# Editing an antibody Fv against a Eubacteriales helix-turn-helix domain protein

The target was a helix-turn-helix domain protein from Eubacteriales.

Target sequence: MQEHNIFRAYRMKSGFTQCQLADLLDVDQTTISKWENGVAYPHVAVLLQFSRLVRADPRQLFDGIVKMERQKSRRSAM

Starting Fv, numbered sequentially along each of VH and VL: VH: EVQLVESGGGLVQPGGSLRLSCAASGFTYTNGPSTWVRQAPGKGLEWVSVIIPKDSPNYADSVKGRFTISRHNSKNTLFLQMNSLRAEDTAVYYCARDDIDDNREVWGQGTTVTVSS VL: DIQMTQSPSSLSASVGDRVTITCRASQSIDSSLNWYQQKPGKAPKLLIFATPGLETGAPSRFSGSGSGTDFTLTISSLQPEDFATYYCQQSYFWQDNTFGQGTKLEIK

Co-folded model of the target and the binder:
Amino acid sequence: MQEHNIFRAYRMKSGFTQCQLADLLDVDQTTISKWENGVAYPHVAVLLQFSRLVRADPRQLFDGIVKMERQKSRRSAM
Amino acid sequence: EVQLVESGGGLVQPGGSLRLSCAASGFTYTNGPSTWVRQAPGKGLEWVSVIIPKDSPNYADSVKGRFTISRHNSKNTLFLQMNSLRAEDTAVYYCARDDIDDNREVWGQGTTVTVSS
Amino acid sequence: DIQMTQSPSSLSASVGDRVTITCRASQSIDSSLNWYQQKPGKAPKLLIFATPGLETGAPSRFSGSGSGTDFTLTISSLQPEDFATYYCQQSYFWQDNTFGQGTKLEIK
Repeated sequence: MQEHNIFRAYRMKSGFTQCQLADLLDVDQTTISKWENGVAYPHVAVLLQFSRLVRADPRQLFDGIVKMERQKSRRSAM
Repeated sequence: EVQLVESGGGLVQPGGSLRLSCAASGFTYTNGPSTWVRQAPGKGLEWVSVIIPKDSPNYADSVKGRFTISRHNSKNTLFLQMNSLRAEDTAVYYCARDDIDDNREVWGQGTTVTVSS
Repeated sequence: DIQMTQSPSSLSASVGDRVTITCRASQSIDSSLNWYQQKPGKAPKLLIFATPGLETGAPSRFSGSGSGTDFTLTISSLQPEDFATYYCQQSYFWQDNTFGQGTKLEIK
């Protein structure tokens, strides 16, 4: 599994399609795609909804986001 | 205040049918998954069925083909159509969903189904 | 289906005791394990979701731990109101959320 993006990893694990998750969160499917491609992040209220849907502890989700951002920063600094 | 209320339980003969309802009130977020869970007398919890938007259901193997979960257009009411009922379907049936505003899961108090000759 | 096995099936403990209840999944579910409390005549109440997340309003004496297949619910100091049956539930896939068979906790 090549899940470097935490949003994709949690969605795939939970068994939701991007379309299903978009419907559940009341956002466009393209919004989900932007999160999974690192183009945008959800606002904190939507992130809480996401964590409940994918059954992720919000603290673990946040830690995963921070780790993902650190990896981006390390690659850019090289 | 959010609330879920189950109804439609009763006594039915084997092979019969019942339709359970779960009326939701006070929720501002209605798109989330809606779930039925049952509990036979003196037994543990058994997950039964779930539905998400666009009428996307799934079922436990023990009820697949006999039970149908659905939502009303407004998503204020969840249904469980139970056909070809058996004695082992005797249970208290609960519905559950998330209350996003208060960040917690909410359950109804249950409705009792008895399948007996 | 993912089968969930709890142990013990029942136990007795005194107020103030540290209590542990275990749950084992038939396959890895990562950390997608929830714990419920149910008191007689009442609907179940979620305590721990997606281990180790504490549900809103759940007492801090409850904690969940584990990952993969082996999970533990711990009550750090048992209170009289903790007399109940406890269920684990896997929520790895949204389509199938099976419960364990339960652990009845009795207060001496």

All structures here were computer models of the Fv with its target, and all binding outcomes were predictions drawn from them, not measurements.

## VL F49W and VL G53R

With VL F49W and G53R, the first candidate ranked about level with the starting design, which remained the reference. Framework Phe49 had only grazed target Arg52 and Ala56, whereas tryptophan packed against target Ser51 and Arg52. In CDR-L2, Arg53 formed a salt bridge with target Asp57. The backbone of VH Asn103 lost its hydrogen bond to target Arg52, possibly offsetting these gains.

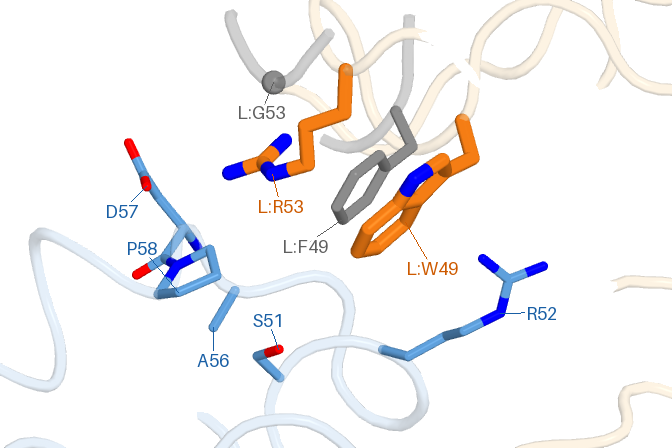
VL F49W and G53R near target Ser51, Arg52 and Asp57, with old side chains in gray, new ones in orange and target residues in blue. In every panel, a dashed line is a polar contact in that particular model; the text counts only contacts that most of the models share.

## VH Y29S and VL Y92V

Combining VH Y29S with VL Y92V was predicted to weaken binding greatly. Tyr29 in CDR-H1 had hydrogen-bonded to the backbone of target Leu24, and Tyr92 in CDR-L3 had packed against target Lys13. The candidate could not be placed reliably on the target. The shorter side chains may have lacked the necessary reach, but their effects could not be separated.

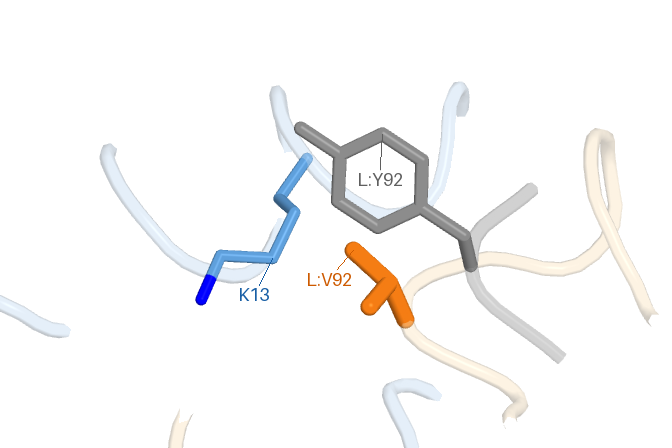
VL Y92V beside target Lys13.

## VH I100G

VH I100G ranked far below the reference. Ile100 in CDR-H3 had rested against Gln49 on a target helix, and with glycine no dependable binding orientation emerged. Glycine removes the side chain and frees the backbone, so the loop probably lost both packing surface and shape.

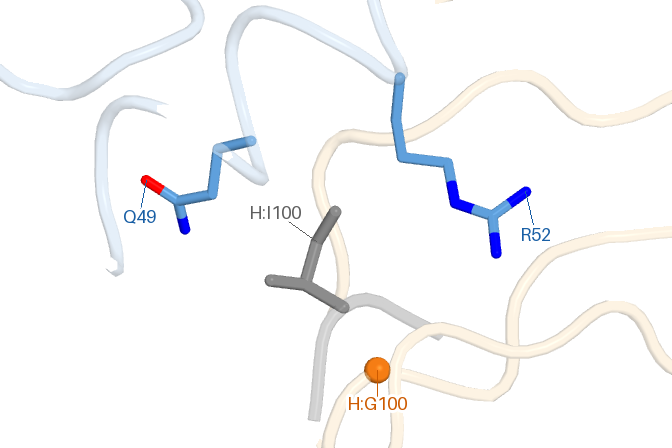
VH I100G with target Gln49 and Arg52.

## VH N103D

VH N103D left predicted binding essentially unchanged. This CDR-H3 position kept its backbone hydrogen bond to target Arg52, while its side-chain hydrogen bond became a salt bridge and its packing on target Leu48 disappeared. Aspartate complements arginine, but shedding water from a charged group is costly, which may have cancelled the benefit.

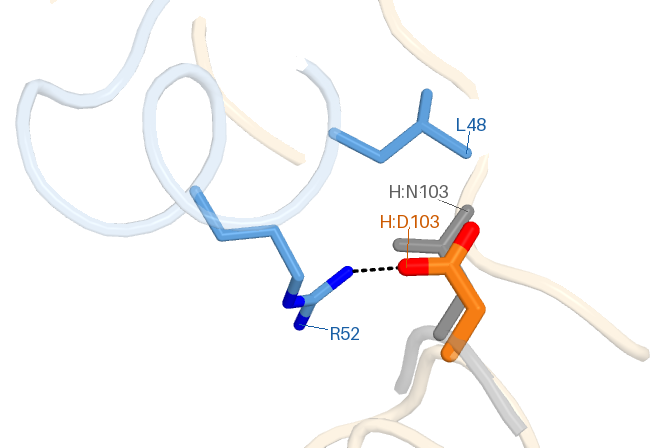
VH N103D with target Leu48 and Arg52.

## VL F93Y

The modelled interface deteriorated with VL F93Y. Phe93 in CDR-L3 had lain at the fringe of target Lys13 and Ser14, and tyrosine packed against Lys13. The closer contact did not account for the decline, although the added hydroxyl may have been poorly accommodated.

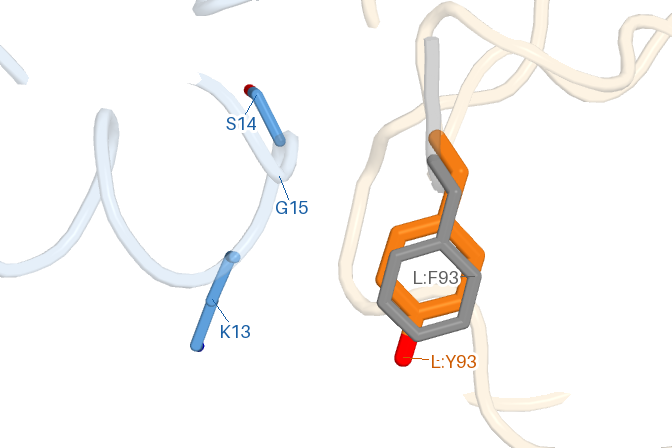
VL F93Y near target Lys13, Ser14 and Gly15.

## VL Q95F

VL Q95F ranked higher and became the reference. Gln95 in CDR-L3 had brushed target Ser14 and Gly15, phenylalanine merely brushed Gly15, and VH Lys54 stopped packing on target Asp23. These contacts did not explain the gain. One possibility was that the ring steadied the loop bearing VL Trp94, which lay against target Gly15 and Phe16.

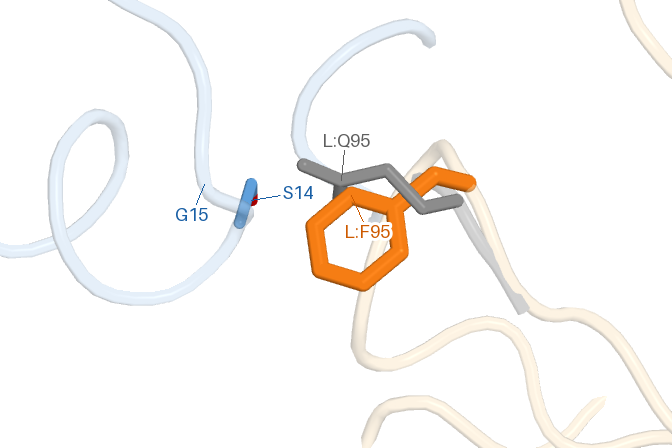
VL Q95F near target Ser14 and Gly15.

## VH D101K and VL G53Q

Adding VH D101K and VL G53Q was predicted to strengthen binding, and both were carried forward with Q95F in a new reference. Asp101 in CDR-H3 had made no lasting target contact, while the longer lysine packed against target Gln49. Gln53 in CDR-L2 hydrogen-bonded to the backbone of target Ala56, where glycine had only skimmed neighbouring Asp57.

Elsewhere, VH Lys54 regained its packing on target Asp23, VH Ser56 hydrogen-bonded to target Gln20, and VH Ile100 packed on target Arg52. VL Ala50 and Ser91 lost packing on target Ala56 and Arg55, respectively. Either edit, or both, could have produced the improvement.

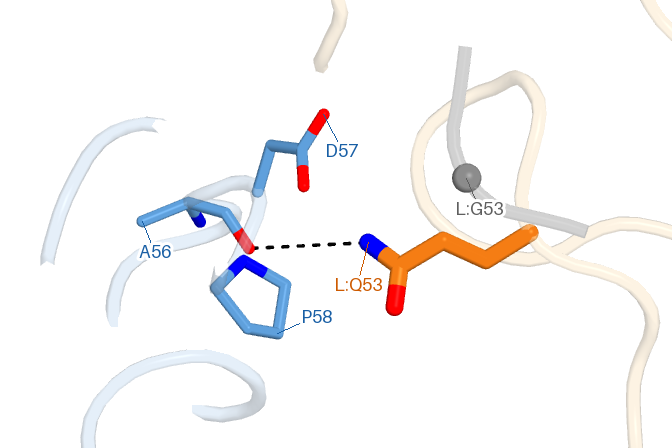
VL G53Q with target Ala56, Asp57 and Pro58.

## VL S31T

VL S31T made no appreciable difference to the ranking. Ser31 in CDR-L1 had no persistent target contact, and threonine just reached target Arg55, against which VL Ser91 packed again. An extra methyl group at the margin apparently mattered little.

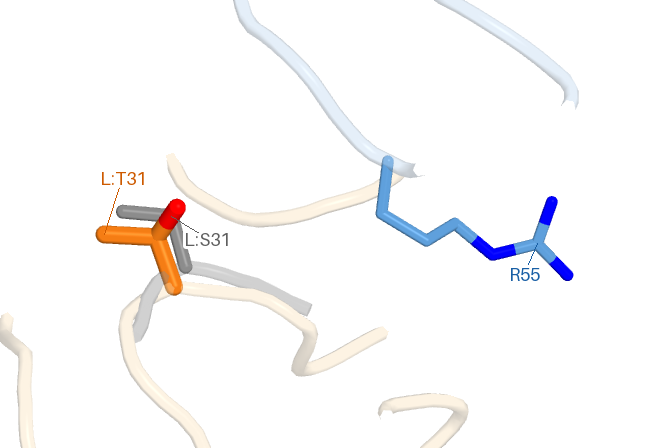
VL S31T near target Arg55.

## VL Y92T

The candidate carrying VL Y92T was predicted to bind much worse. Threonine gave up the tyrosine's packing on target Lys13 and found no stable replacement. Nearby, VL Trp94 lost its backbone-to-backbone hydrogen bond with target Ser14. VL Ser32 also lost packing on target Arg55, and VH Ile52 on target Leu24, although some other VH contacts formed.

An aromatic ring offers a broad face to lysine's long side chain and may also have held CDR-L3 in register. This reading fitted the earlier candidate containing Y92V too.

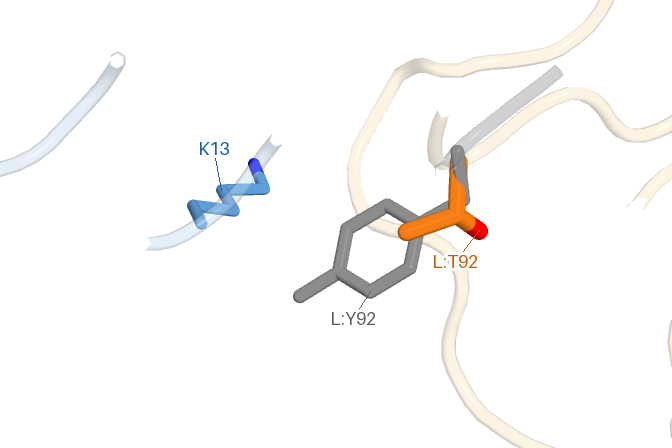
VL Y92T beside target Lys13.

## VL S32A

Predicted binding held steady with VL S32A. Alanine in CDR-L1 packed against target Arg55 as serine had, and VL Asp30 gained packing on target Lys13. The serine hydroxyl therefore seemed dispensable.

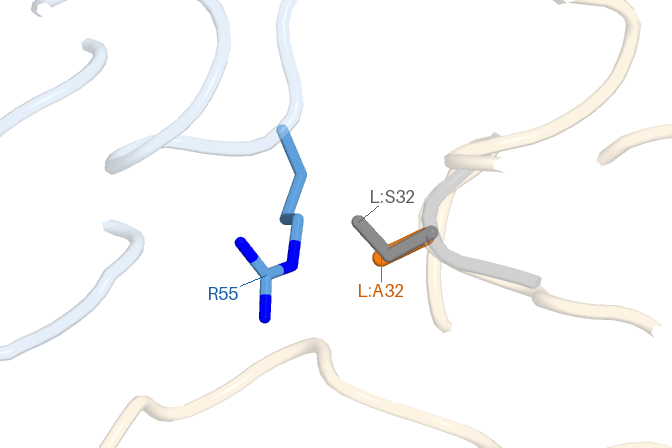
VL S32A beside target Arg55.

## VH I52L and VH N103D

Together, VH I52L and N103D ranked far lower. Ile52 in CDR-H2 had packed against target Phe16, Gln20 and Leu24, but leucine retained only Phe16. Asp103 again formed a salt bridge with target Arg52. Surrounding contacts shifted: VH Pro53 engaged target Gln20, while VH Pro33 lost packing on target Leu53 and VH Lys54 on target Asp23.

Because N103D alone had been neutral on an earlier reference, I52L was the likelier cause. Leucine branches farther from the backbone than isoleucine and may have fitted this largely hydrophobic patch poorly.

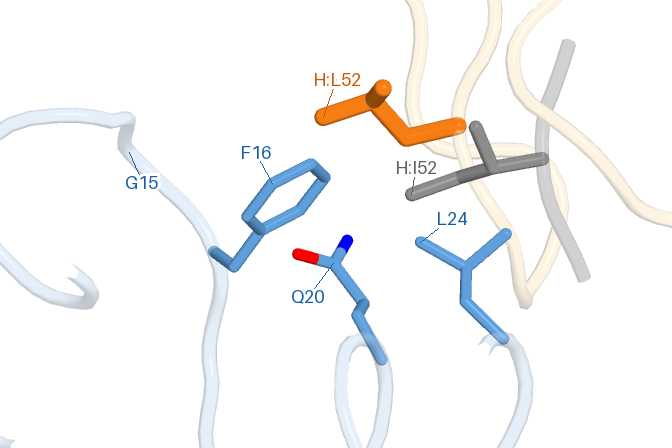
VH I52L with target Phe16, Gln20 and Leu24.

## VH I100V and VH R104Q

The pair VH I100V and R104Q ranked alongside the reference. Valine kept the packing on target Gln49 and Leu53 but not on Arg52. Position 104, also in CDR-H3, hardly met target Arg52 as either arginine or glutamine. Unlike glycine, a smaller branched side chain at 100 apparently preserved enough of the fit.

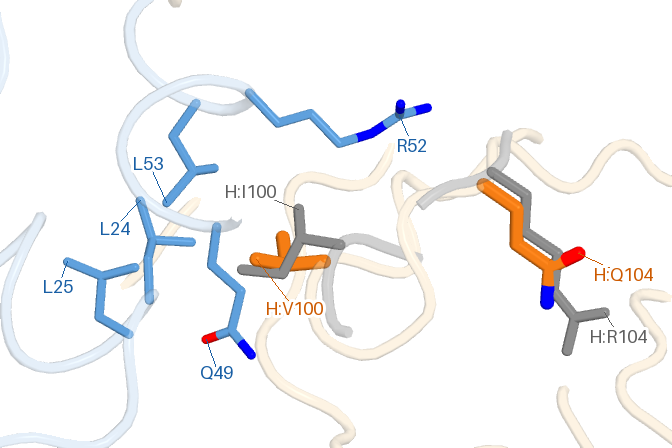
VH I100V and R104Q with target Gln49, Arg52 and Leu53.

## VH Y29R

VH Y29R neither strengthened nor weakened predicted binding. Arginine preserved the hydrogen bond to the backbone of target Leu24 and added one to target Gln49. Other contacts were reshuffled: VH Ile100 gained packing on target Leu24 and lost it on Arg52, while VH Asp98 lost its salt bridge to target Arg52. A long hydrogen-bond donor seemed sufficient here, with no need for a ring.

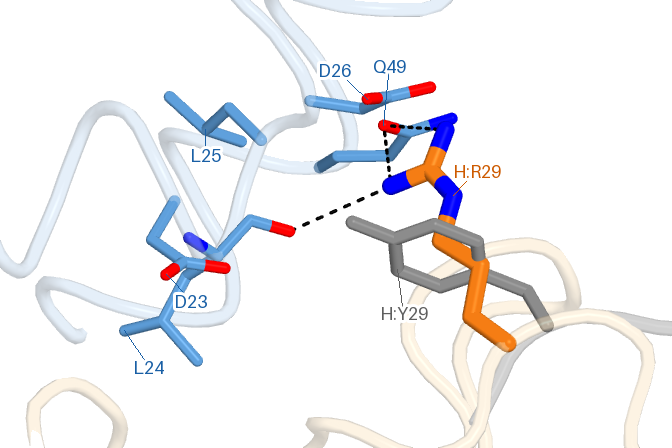
VH Y29R with target Leu24 and Gln49.

## VH R104E

Reversing the charge with VH R104E left the rank much the same. Glutamate, like arginine, made only glancing contact with target Arg52. VH Asp98 gained packing on that residue, and VH Ser56 lost its hydrogen bond to target Gln20. Position 104 was probably too peripheral for its charge to matter.

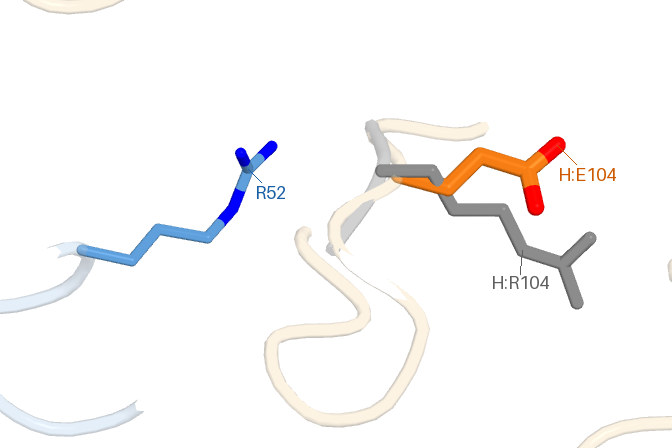
VH R104E near target Arg52.

## VL D30G

With VL D30G, the candidate was predicted to bind about as well as the reference. Glycine abolished the salt bridge from CDR-L1 to target Lys13 and made no steady contact of its own. Water competes effectively with surface ion pairs, which might explain why this one was expendable.

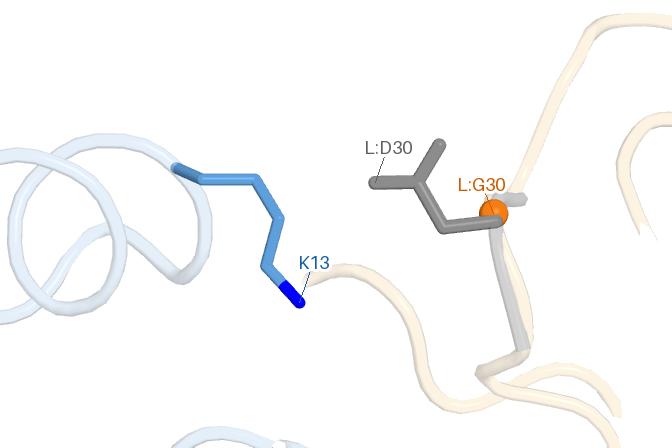
VL D30G near target Lys13.

## VH I100P and VL F93N

The modelled interface deteriorated sharply with VH I100P and VL F93N. Proline packed on target Gln49 and Leu53 but lost Arg52, while Asn93 packed on target Ser14. VL Trp94 gained contacts with target Leu53 and Arg55, whereas VH Ile52 lost packing on target Leu24 and VH Lys54 on target Asp23.

The shifts suggested that the Fv sat differently. Valine had lost the same Arg52 contact without penalty, so proline's backbone constraint or removal of the Phe93 ring were more plausible causes.

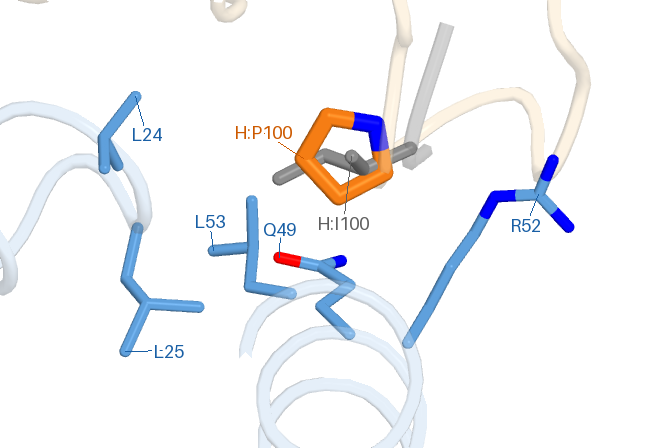
VH I100P with target Gln49, Arg52 and Leu53.

## VH I100P and VL W94V

Pairing VH I100P with VL W94V was predicted to weaken binding severely, and the modelled placement became unreliable. Besides the Ile100 side chain, this candidate gave up a tryptophan that had packed on target Gly15 and Phe16 and hydrogen-bonded to the Gly15 backbone. Valine has neither the broad ring nor its NH donor, though the accompanying proline prevented assigning the decline to W94V.

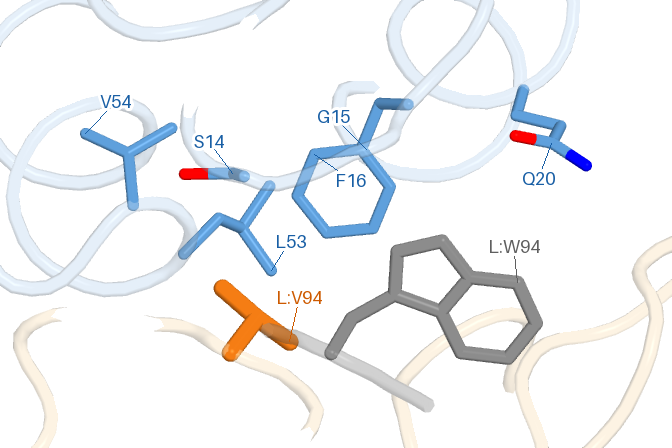
VL W94V with target Ser14, Gly15 and Phe16.

## VH G32I and VH I100P

VH G32I with I100P ranked lower than the reference. Position 32 in CDR-H1 only skirted target Leu24, before and after. Pro100 scarcely reached target Gln49 and no longer packed on Arg52 or Leu53. VH Lys101 also lost packing on target Gln49, and VH Ile52 on target Leu24. Every candidate with Pro100 had ranked lower, suggesting that proline distorted CDR-H3, but it was never tested alone.

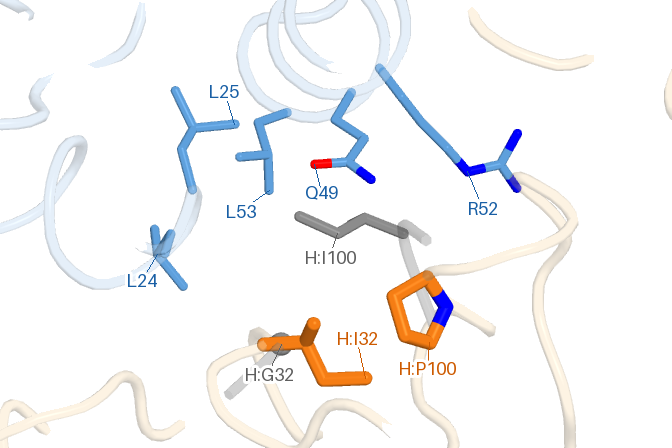
VH I100P and G32I with target Leu24, Gln49, Arg52 and Leu53.

## The final design

The best design carried VL Q95F, VH D101K and VL G53Q. It ranked higher than the start, and its interface was modelled with confidence.

Final sequences: VH: EVQLVESGGGLVQPGGSLRLSCAASGFTYTNGPSTWVRQAPGKGLEWVSVIIPKDSPNYADSVKGRFTISRHNSKNTLFLQMNSLRAEDTAVYYCARDDIKDNREVWGQGTTVTVSS VL: DIQMTQSPSSLSASVGDRVTITCRASQSIDSSLNWYQQKPGKAPKLLIFATPQLETGAPSRFSGSGSGTDFTLTISSLQPEDFATYYCQQSYFWFDNTFGQGTKLEIK

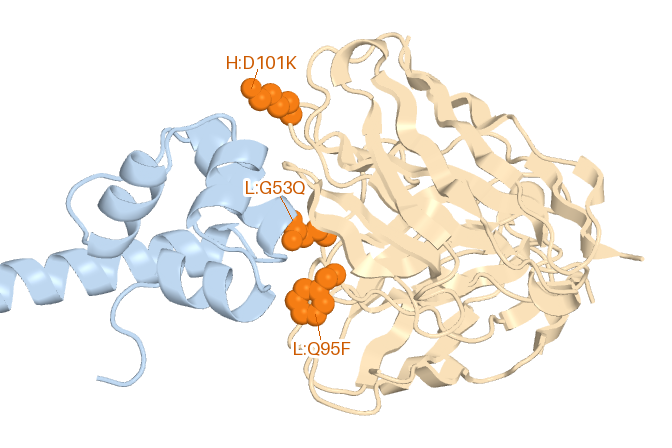
The final complex, with the target in pale blue, the binder in pale orange and side chains that differ from the start as orange spheres.

## What the predictions favored for this target

The predictions favored closely fitting hydrophobic side chains against the target's helices. VH Ile52 covered target Phe16, Gln20 and Leu24, supported by VH Pro33 and Pro53. Facing target Gln49 and Leu53, VH position 100 suited isoleucine or valine. A long donor at VH 29, tyrosine or arginine, reached the target Leu24 backbone.

Around target Lys13 to Phe16, they favored an aromatic CDR-L3. VL Tyr92 and Trp94 made the direct contacts, while phenylalanine was preferred at VL 93 and 95 for less evident reasons. VH Lys101 and VL Gln53, supported only as a pair, extended the interface to target Gln49 and Ala56.

Acidic VH Asp98 and VL Glu55 met target Arg52, with Asp98 also reaching Arg55, but neither was edited. Candidates that added salt bridges gained no rank, and charge mattered little at VL 30 and VH 104.

The clearest edits to avoid were VH I100G and VL Y92T, followed by VL F93Y. VH I52L, VH I100P, VH Y29S, VL Y92V, VL F93N and VL W94V were also suspect, though seen only in combinations. Overall, the predictions favored preserving side-chain shape at the main packing sites over adding charge around them.